User: The target is a putative polyketide synthesis protein from Enterobacterales, or possibly one domain of it: MIKSNETQHEYRFGDNGPKYLIRGPVCDMGVVMLQPGQSFPNHRHIEACEIFYTLAGEVTLYLNGEPHTLGLGDVLHCDPGEAHFLVNKGEVPWKGVFVKSPHLPGDSHPVEPSKY

The starting design is an 89-residue minibinder: MTEAEKLARIMVEFAKKDKEAARLLRELAEASGEKEVARVLRRFAGLFKKRSSGDEEAVFAYMKYFEENETLEGLLALQNAVVDELAKQ

Predicted starting complex, target first:
Amino acid sequence: MIKSNETQHEYRFGDNGPKYLIRGPVCDMGVVMLQPGQSFPNHRHIEACEIFYTLAGEVTLYLNGEPHTLGLGDVLHCDPGEAHFLVNKGEVPWKGVFVKSPHLPGDSHPVEPSKY
Amino acid sequence: MTEAEKLARIMVEFAKKDKEAARLLRELAEASGEKEVARVLRRFAGLFKKRSSGDEEAVFAYMKYFEENETLEGLLALQNAVVDELAKQ
């Protein structure tokens, strides 16, 4: 059994980026933050899928270049190989849950172009 | 060259152009213990992403290192690589 609280962990980039709460053995799970105007680089996972669920605010997720807006309660499942670029085009912070399955450190690969 | 050494070179090159980044690398070099090293590295990461947003390859390299190496060994390896790279300057 693993139990913790997200306040015991830190976002990768201080006030934004991923905050991993569960790292394996089956999957990764955490929270992710983007302040207004912030983005996360376009990338894909070759073998893992990734799920996003919005807890607060709104994010635009470009899936293979196609825009999807994810507001409170929206969920999006990225299939293996689908490139995703996330940007907060709004005026309030976006916070979401992310899940990657299976747990595969190193399965993240950059995809150009990342600007939309 | 190790992944830590590759990232450390990127960090030091950025710090040549940014005085706050340079201060954080000096703080990193003096940090002791996993908690302090991790805290300084996260502050550097935030500054780096904010001021290098146009260099997505570099931001992604930073992200990937910590995705794979967010362990005591990975943090100390990066700290040591930064100290070594700074000594070459």
């Amino acid at each position: 059994m693993i139990k913790s609280n997200e306040t015991q962990h830190e976002y990768r980039f201080g006030d934004n980026g991923p905050k991993y709460l569960i790292r394996g053995p089956v999957c990764d799970m955490g929270v992710v933050m983007l302040q207004p105007g912030q983005s996360f680089p376009n990338h894909r996972h070759i073998e893992a899928c990734e799920i996003f669920y919005t807890l607060a605010g709104e994010v635009t997720l470009y899936l293979n270049g196609e825009p999807h807006t994810l507001g409170l309660g929206d969920v999006l499942h990225c299939d293996p190989g689908e490139a995703h670029f996330l940007v907060n085009k709004g005026e309030v912070p976006w916070k979401g849950v992310f899940v990657k399955s299976p747990h595969l450190p190193g399965d993240s690969h950059p995809v150009e172009p990342s600007k939309y | 060259m190790t992944e830590a050494e590759k990232l450390a070179r990127i960090m030091v090159e950025f710090a040549k152009k940014d005085k706050e980044a340079a201060r954080l690398l000096r703080e990193l070099a003096e940090a002791s213990g996993e908690k302090e090293v991790a805290r300084v590295l996260r502050r550097f990461a935030g500054l780096f992403k904010k001021r290098s947003s146009g260099d997505e390859e570099a931001v992604f390299a930073y992200m990937k290192y910590f995705e794979e190496n967010e362990t005591l060994e990975g943090l100390l390896a990066l700290q040591n690589a930064v100290v070594d790279e700074l000594a070459k300057q």

Where do they meet?

Model: The binder's third and fourth helices cover a site made of target loops and strands. It includes the target's loop from E10 to N16, a patch around P41, H43 and P110, and a basic region formed by R12, R23 and K100. All structures and effects on binding here are a prediction model's estimates, not measurements.

User: Each step mutates the parent sequence, meaning the best design so far. What does F60Y/E67L do?

Model: It scores far below the starting design. In the parent, binder F60 rests against target P41, H43 and S108 through P110, while binder E67 forms a salt bridge with target K100 and hydrogen bonds to Y20 and S108. The variant cannot be placed reliably. Leucine cannot make those polar bonds, and tyrosine adds a hydroxyl to accommodate, but their effects are not separated.

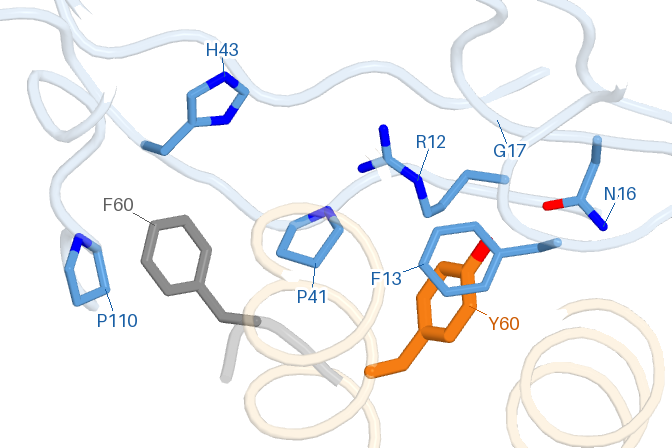
F60Y overlaid on the parent's pose, with the old side chain gray, the new one orange and target residues, including P41, H43 and P110, blue. Dashes in these pictures mark polar contacts in a single prediction; the text counts only contacts that most of the models share.

User: What about K64R/E68R?

Model: It scores about level with the parent, which is kept. In helix 4, binder K64 hydrogen bonds to the backbone of target G106 and S108, whereas R64 finds no lasting partner. Binder R68 lies against target P105 and G106, as the glutamate does. Both positions appear to tolerate some change.

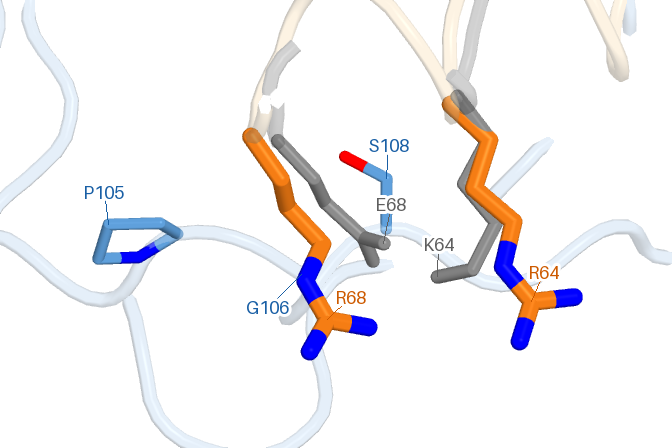
K64R/E68R beside target P105, G106 and S108.

User: And K49Q?

Model: This mutation is expected to hurt badly. From helix 3, binder K49 lies along target F13 and hydrogen bonds to N16 and the backbone of S39. With glutamine, the binder's placement is uncertain. The shorter, neutral side chain probably cannot span all those partners.

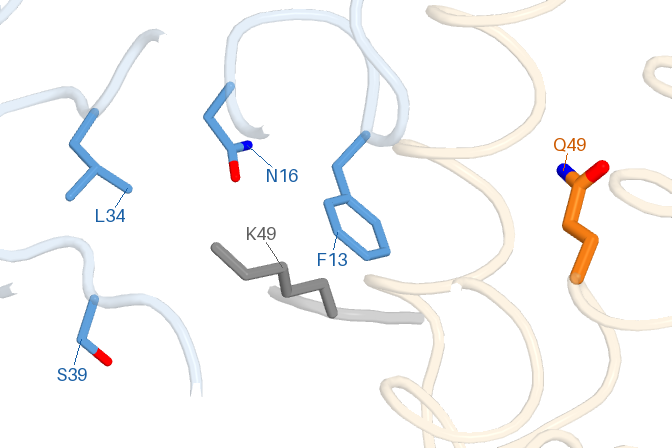
K49Q overlaid on the parent's pose, near target F13, N16 and S39.

User: How does A45W/S53Q fare?

Model: It scores above the parent and becomes the new parent sequence. Binder position 45, in helix 3, touches target F13 either way, but tryptophan offers that ring a broader surface. Loop position 53 has no stable target contact before or after. Elsewhere, binder R42 and Y62 gain contact with target R12, and binder E56 with target P41.

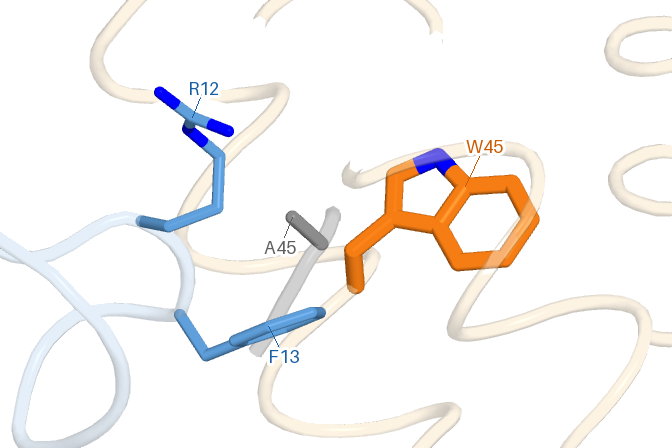
A45W beside target R12 and F13.

User: What happens with E56A/Y62L?

Model: The pair scores far below the parent. In helix 4, binder E56 touches target P41, and binder Y62 leans on target R12 and F13. No dependable arrangement emerges for the variant. Both side chains shrink, which may leave this surface poorly covered, though either mutation could be responsible.

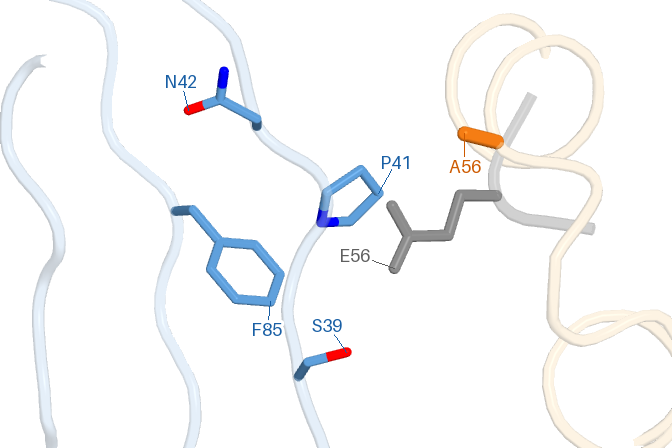
E56A with target S39, P41, N42 and F85.

User: What does E67K do?

Model: It is expected to hurt greatly. Binder E67 pairs with target K100, hydrogen bonds to S108 and reaches R23 through its own backbone. The lysine variant has no convincing placement, plausibly because it brings a positive charge to an already basic region.

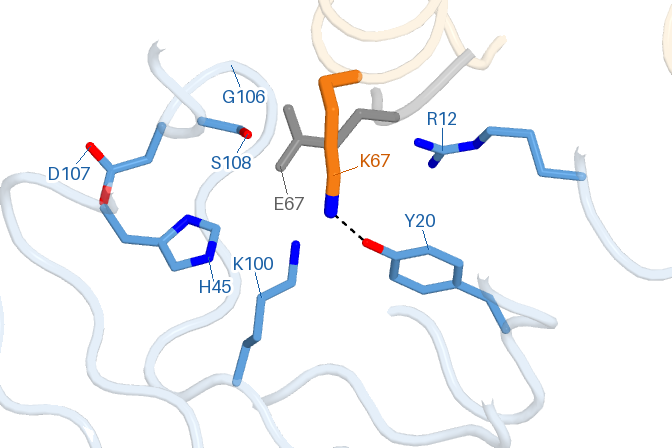
E67K among target Y20, K100 and S108.

User: And F60N?

Model: It scores below the parent. The binder's phenylalanine spans target P41, H43, S108, H109 and P110, while asparagine reaches only P110. Binder Y62 also loses target R12, and binder K64 its hydrogen bond to target G106. A small polar group seems a poor substitute for a broad ring here.

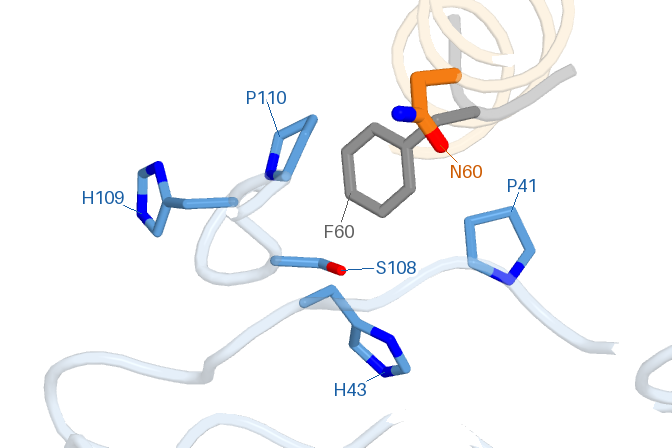
F60N with target P41, H43 and S108 through P110.

User: What about E56W/E67Q?

Model: This step is expected to hurt. Binder W56 keeps the contact with target P41, but Q67 only grazes target K100, S108 and their neighbors, and binder V59 loses target P41. The missing salt bridge is a likely cause, although the tryptophan may contribute.

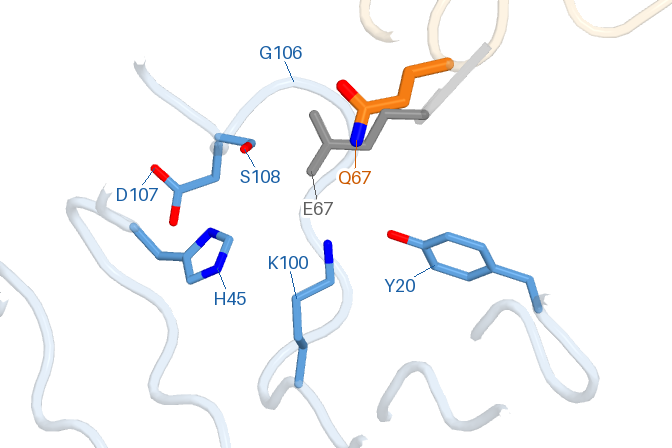
E67Q near target Y20, K100 and S108.

User: And E67Q/E68L?

Model: It scores far below the parent. The mutations replace the binder's charged partner for target K100 and the adjacent glutamate that touches target P105. The resulting complex is too uncertain to read contacts from. Every variant so far without E67 fares worse, which suggests that its negative charge matters.

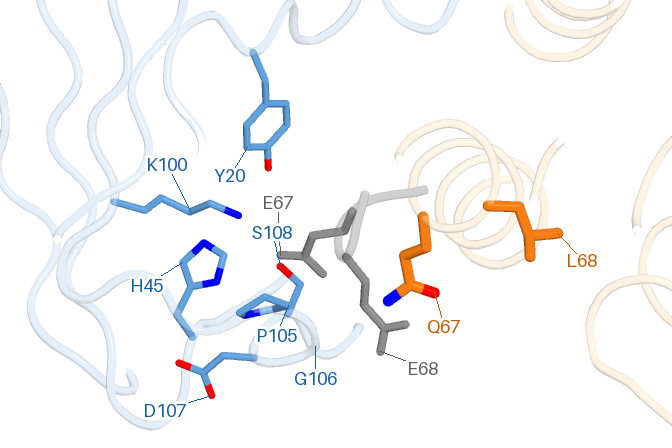
E67Q/E68L overlaid on the parent's pose, near target K100, P105 and S108.

User: How does E70D do?

Model: It is expected to help, and it joins the parent sequence. In the loop after helix 4, binder E70 only brushes target R12 and R23, whereas D70 forms a salt bridge with R12. The shorter side chain presumably holds the same charge in a better position. Binder E68 loses its contact with target P105.

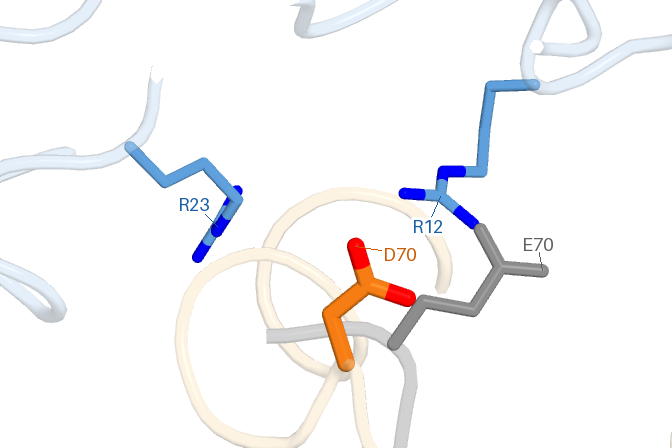
E70D beside target R12 and R23.

User: What does the reversion W45A do?

Model: It scores below the parent, so W45 stays. Alanine still touches target F13, but binder V59 loses F13 and binder Y62 loses target R12. Because Q53 remains in the binder, this step isolates a benefit of the tryptophan, which may help seat the surrounding side chains.

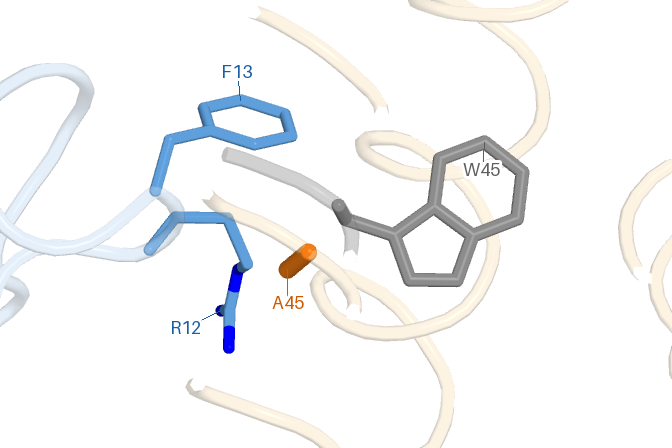
W45A beside target R12 and F13.

User: And G54Y?

Model: It is expected to hurt. This binder loop glycine has no regular target partner, and tyrosine adds a hydrogen bond to target S39, so the contacts do not explain the result. The loop may need a backbone shape that glycine adopts more easily.

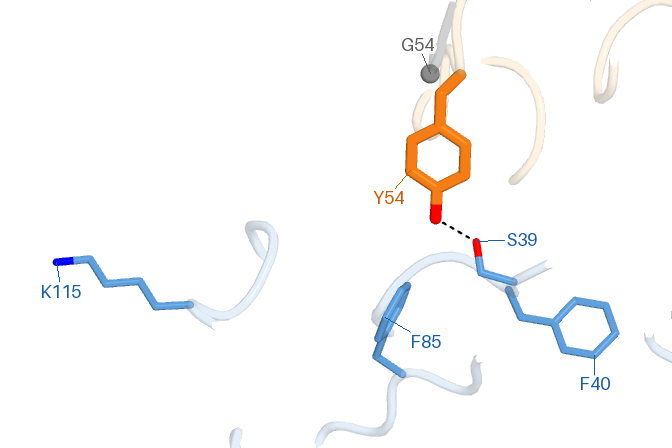
G54Y with target S39, F40, F85 and K115.

User: What does F60N do in the current parent?

Model: Here it scores far below the parent. Binder F60 covers the target patch around H43 and P110, whereas N60 makes no lasting contact and the binder sits in a different pose. This suggests that the ring helps fix the binder's orientation.

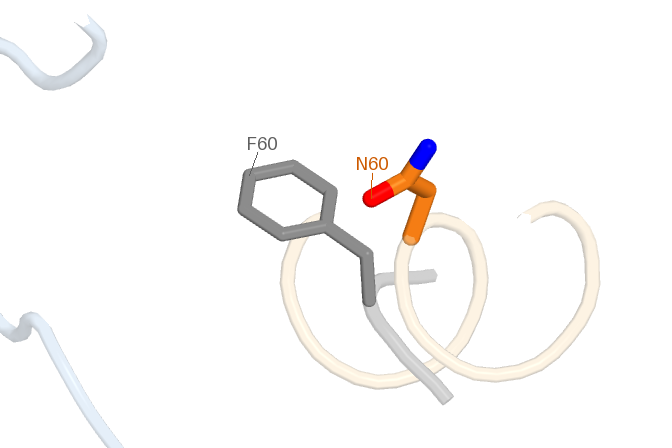
F60N with the parent overlaid on the new pose and no target residue near enough to draw.

User: What about A38E/E68T?

Model: It scores far above the parent, and both mutations are carried forward. In helix 3, binder E38 reaches target E10, which alanine does not. Binder position 68 shifts from target G106 to P105. Binder Y62 gains a hydrogen bond to the backbone of target R12, while binder E56, V59 and F60 leave target P41.

Two glutamates meeting is not obviously favorable, nor is binder R42 drawing close to the similarly charged target R12. The gain may therefore come from an adjusted fit across the interface, and neither mutation can take sole credit.

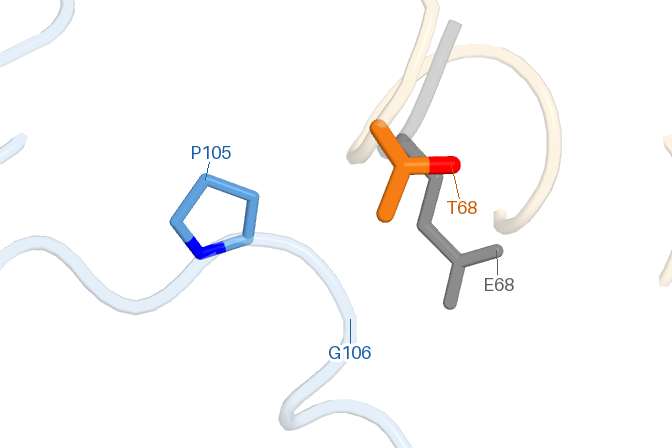
E68T beside target P105 and G106.

User: How does E38Q fare?

Model: It is expected to hurt badly. Binder Q38 loses the contact with target E10, binder E67 loses a hydrogen bond to the backbone of target G106, and binder E56, V59 and F60 return to target P41. Glutamine is nearly the same size as glutamate, so the charge seems to support the adjusted fit, though the contacts do not show how.

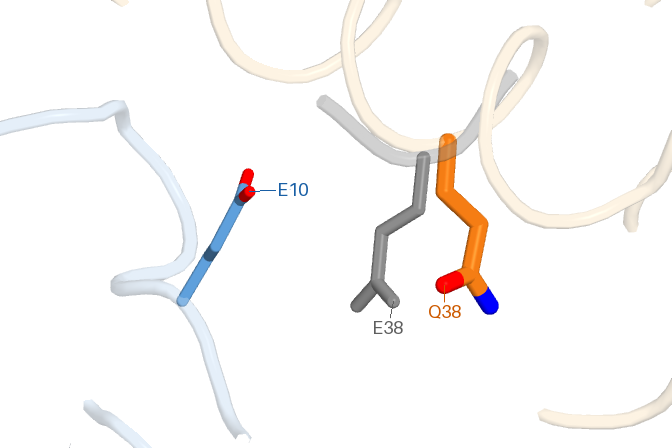
E38Q beside target E10.

User: And Y62H?

Model: This scores far below the parent. Binder H62 still lies against target R12 and F13, but lacks tyrosine's hydrogen bond to the R12 backbone. Binder E38 also loses target E10. Histidine is probably too short to stand in for the tyrosine hydroxyl.

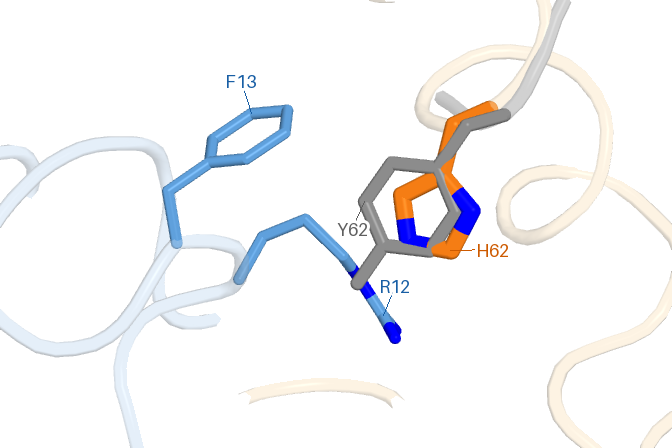
Y62H beside target R12 and F13.

User: What does F60H/Y62W do?

Model: Together they are expected to hurt greatly. Of the phenylalanine's target partners, binder H60 keeps only P110. Binder W62 meets target F13, F40 and P41 but gives up R12 and its backbone hydrogen bond, while binder V59 and M63 lose target F13. Simply keeping rings at both positions appears insufficient.

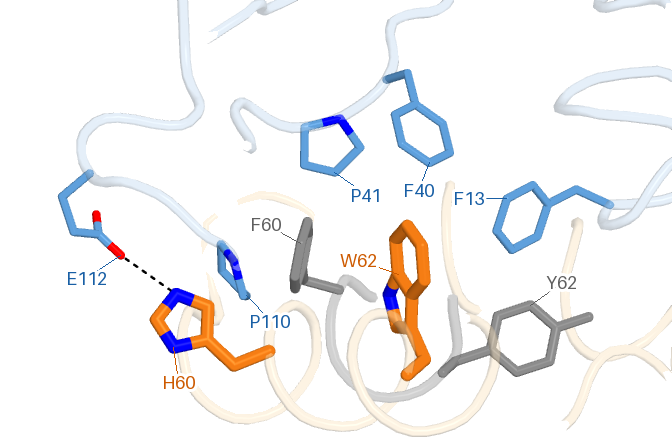
F60H/Y62W with the parent overlaid on the new pose, near target F13, F40, P41 and P110.

User: Which design ranks highest overall?

Model: The one carrying A38E/A45W/S53Q/E68T/E70D. It scores far above the start, and its interface is predicted with confidence.

Its sequence is: MTEAEKLARIMVEFAKKDKEAARLLRELAEASGEKEVERVLRRFWGLFKKRSQGDEEAVFAYMKYFETNDTLEGLLALQNAVVDELAKQ

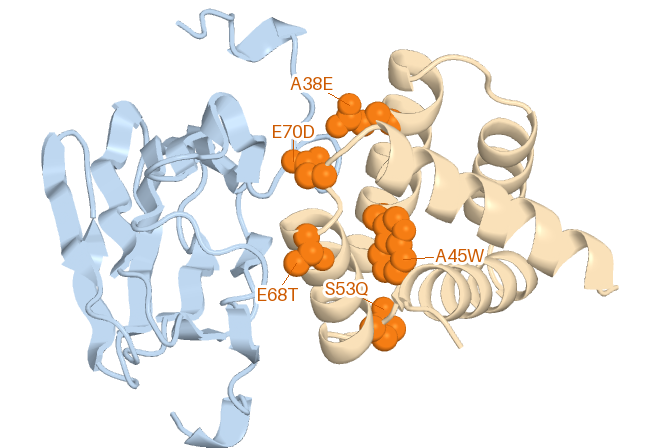
The final complex, with the target pale blue, the binder pale orange and side chains that differ from the start as orange spheres.

User: What does this target want from a binder?

Model: The predictions favor acidic side chains facing the target's basic region: glutamate at binder position 67 for target K100, and aspartate at 70 for target R12 and R23. They also favor particular rings, with binder W45 against target F13, binder F60 across target H43 and P110, and binder Y62 bonded to the backbone of target R12.

Binder V59, M63 and F66 complete the modelled packing, though none is varied here. Lysine is preferred at binder position 49, reaching target N16 and S39, and glutamate at 38 for less evident reasons. Binder positions 64 and 68 look more permissive.

The predictions disfavor neutralizing binder position 38 or 49, removing or reversing the charge at 67, shrinking the rings at 45, 60 or 62, and replacing the loop glycine at 54 with tyrosine.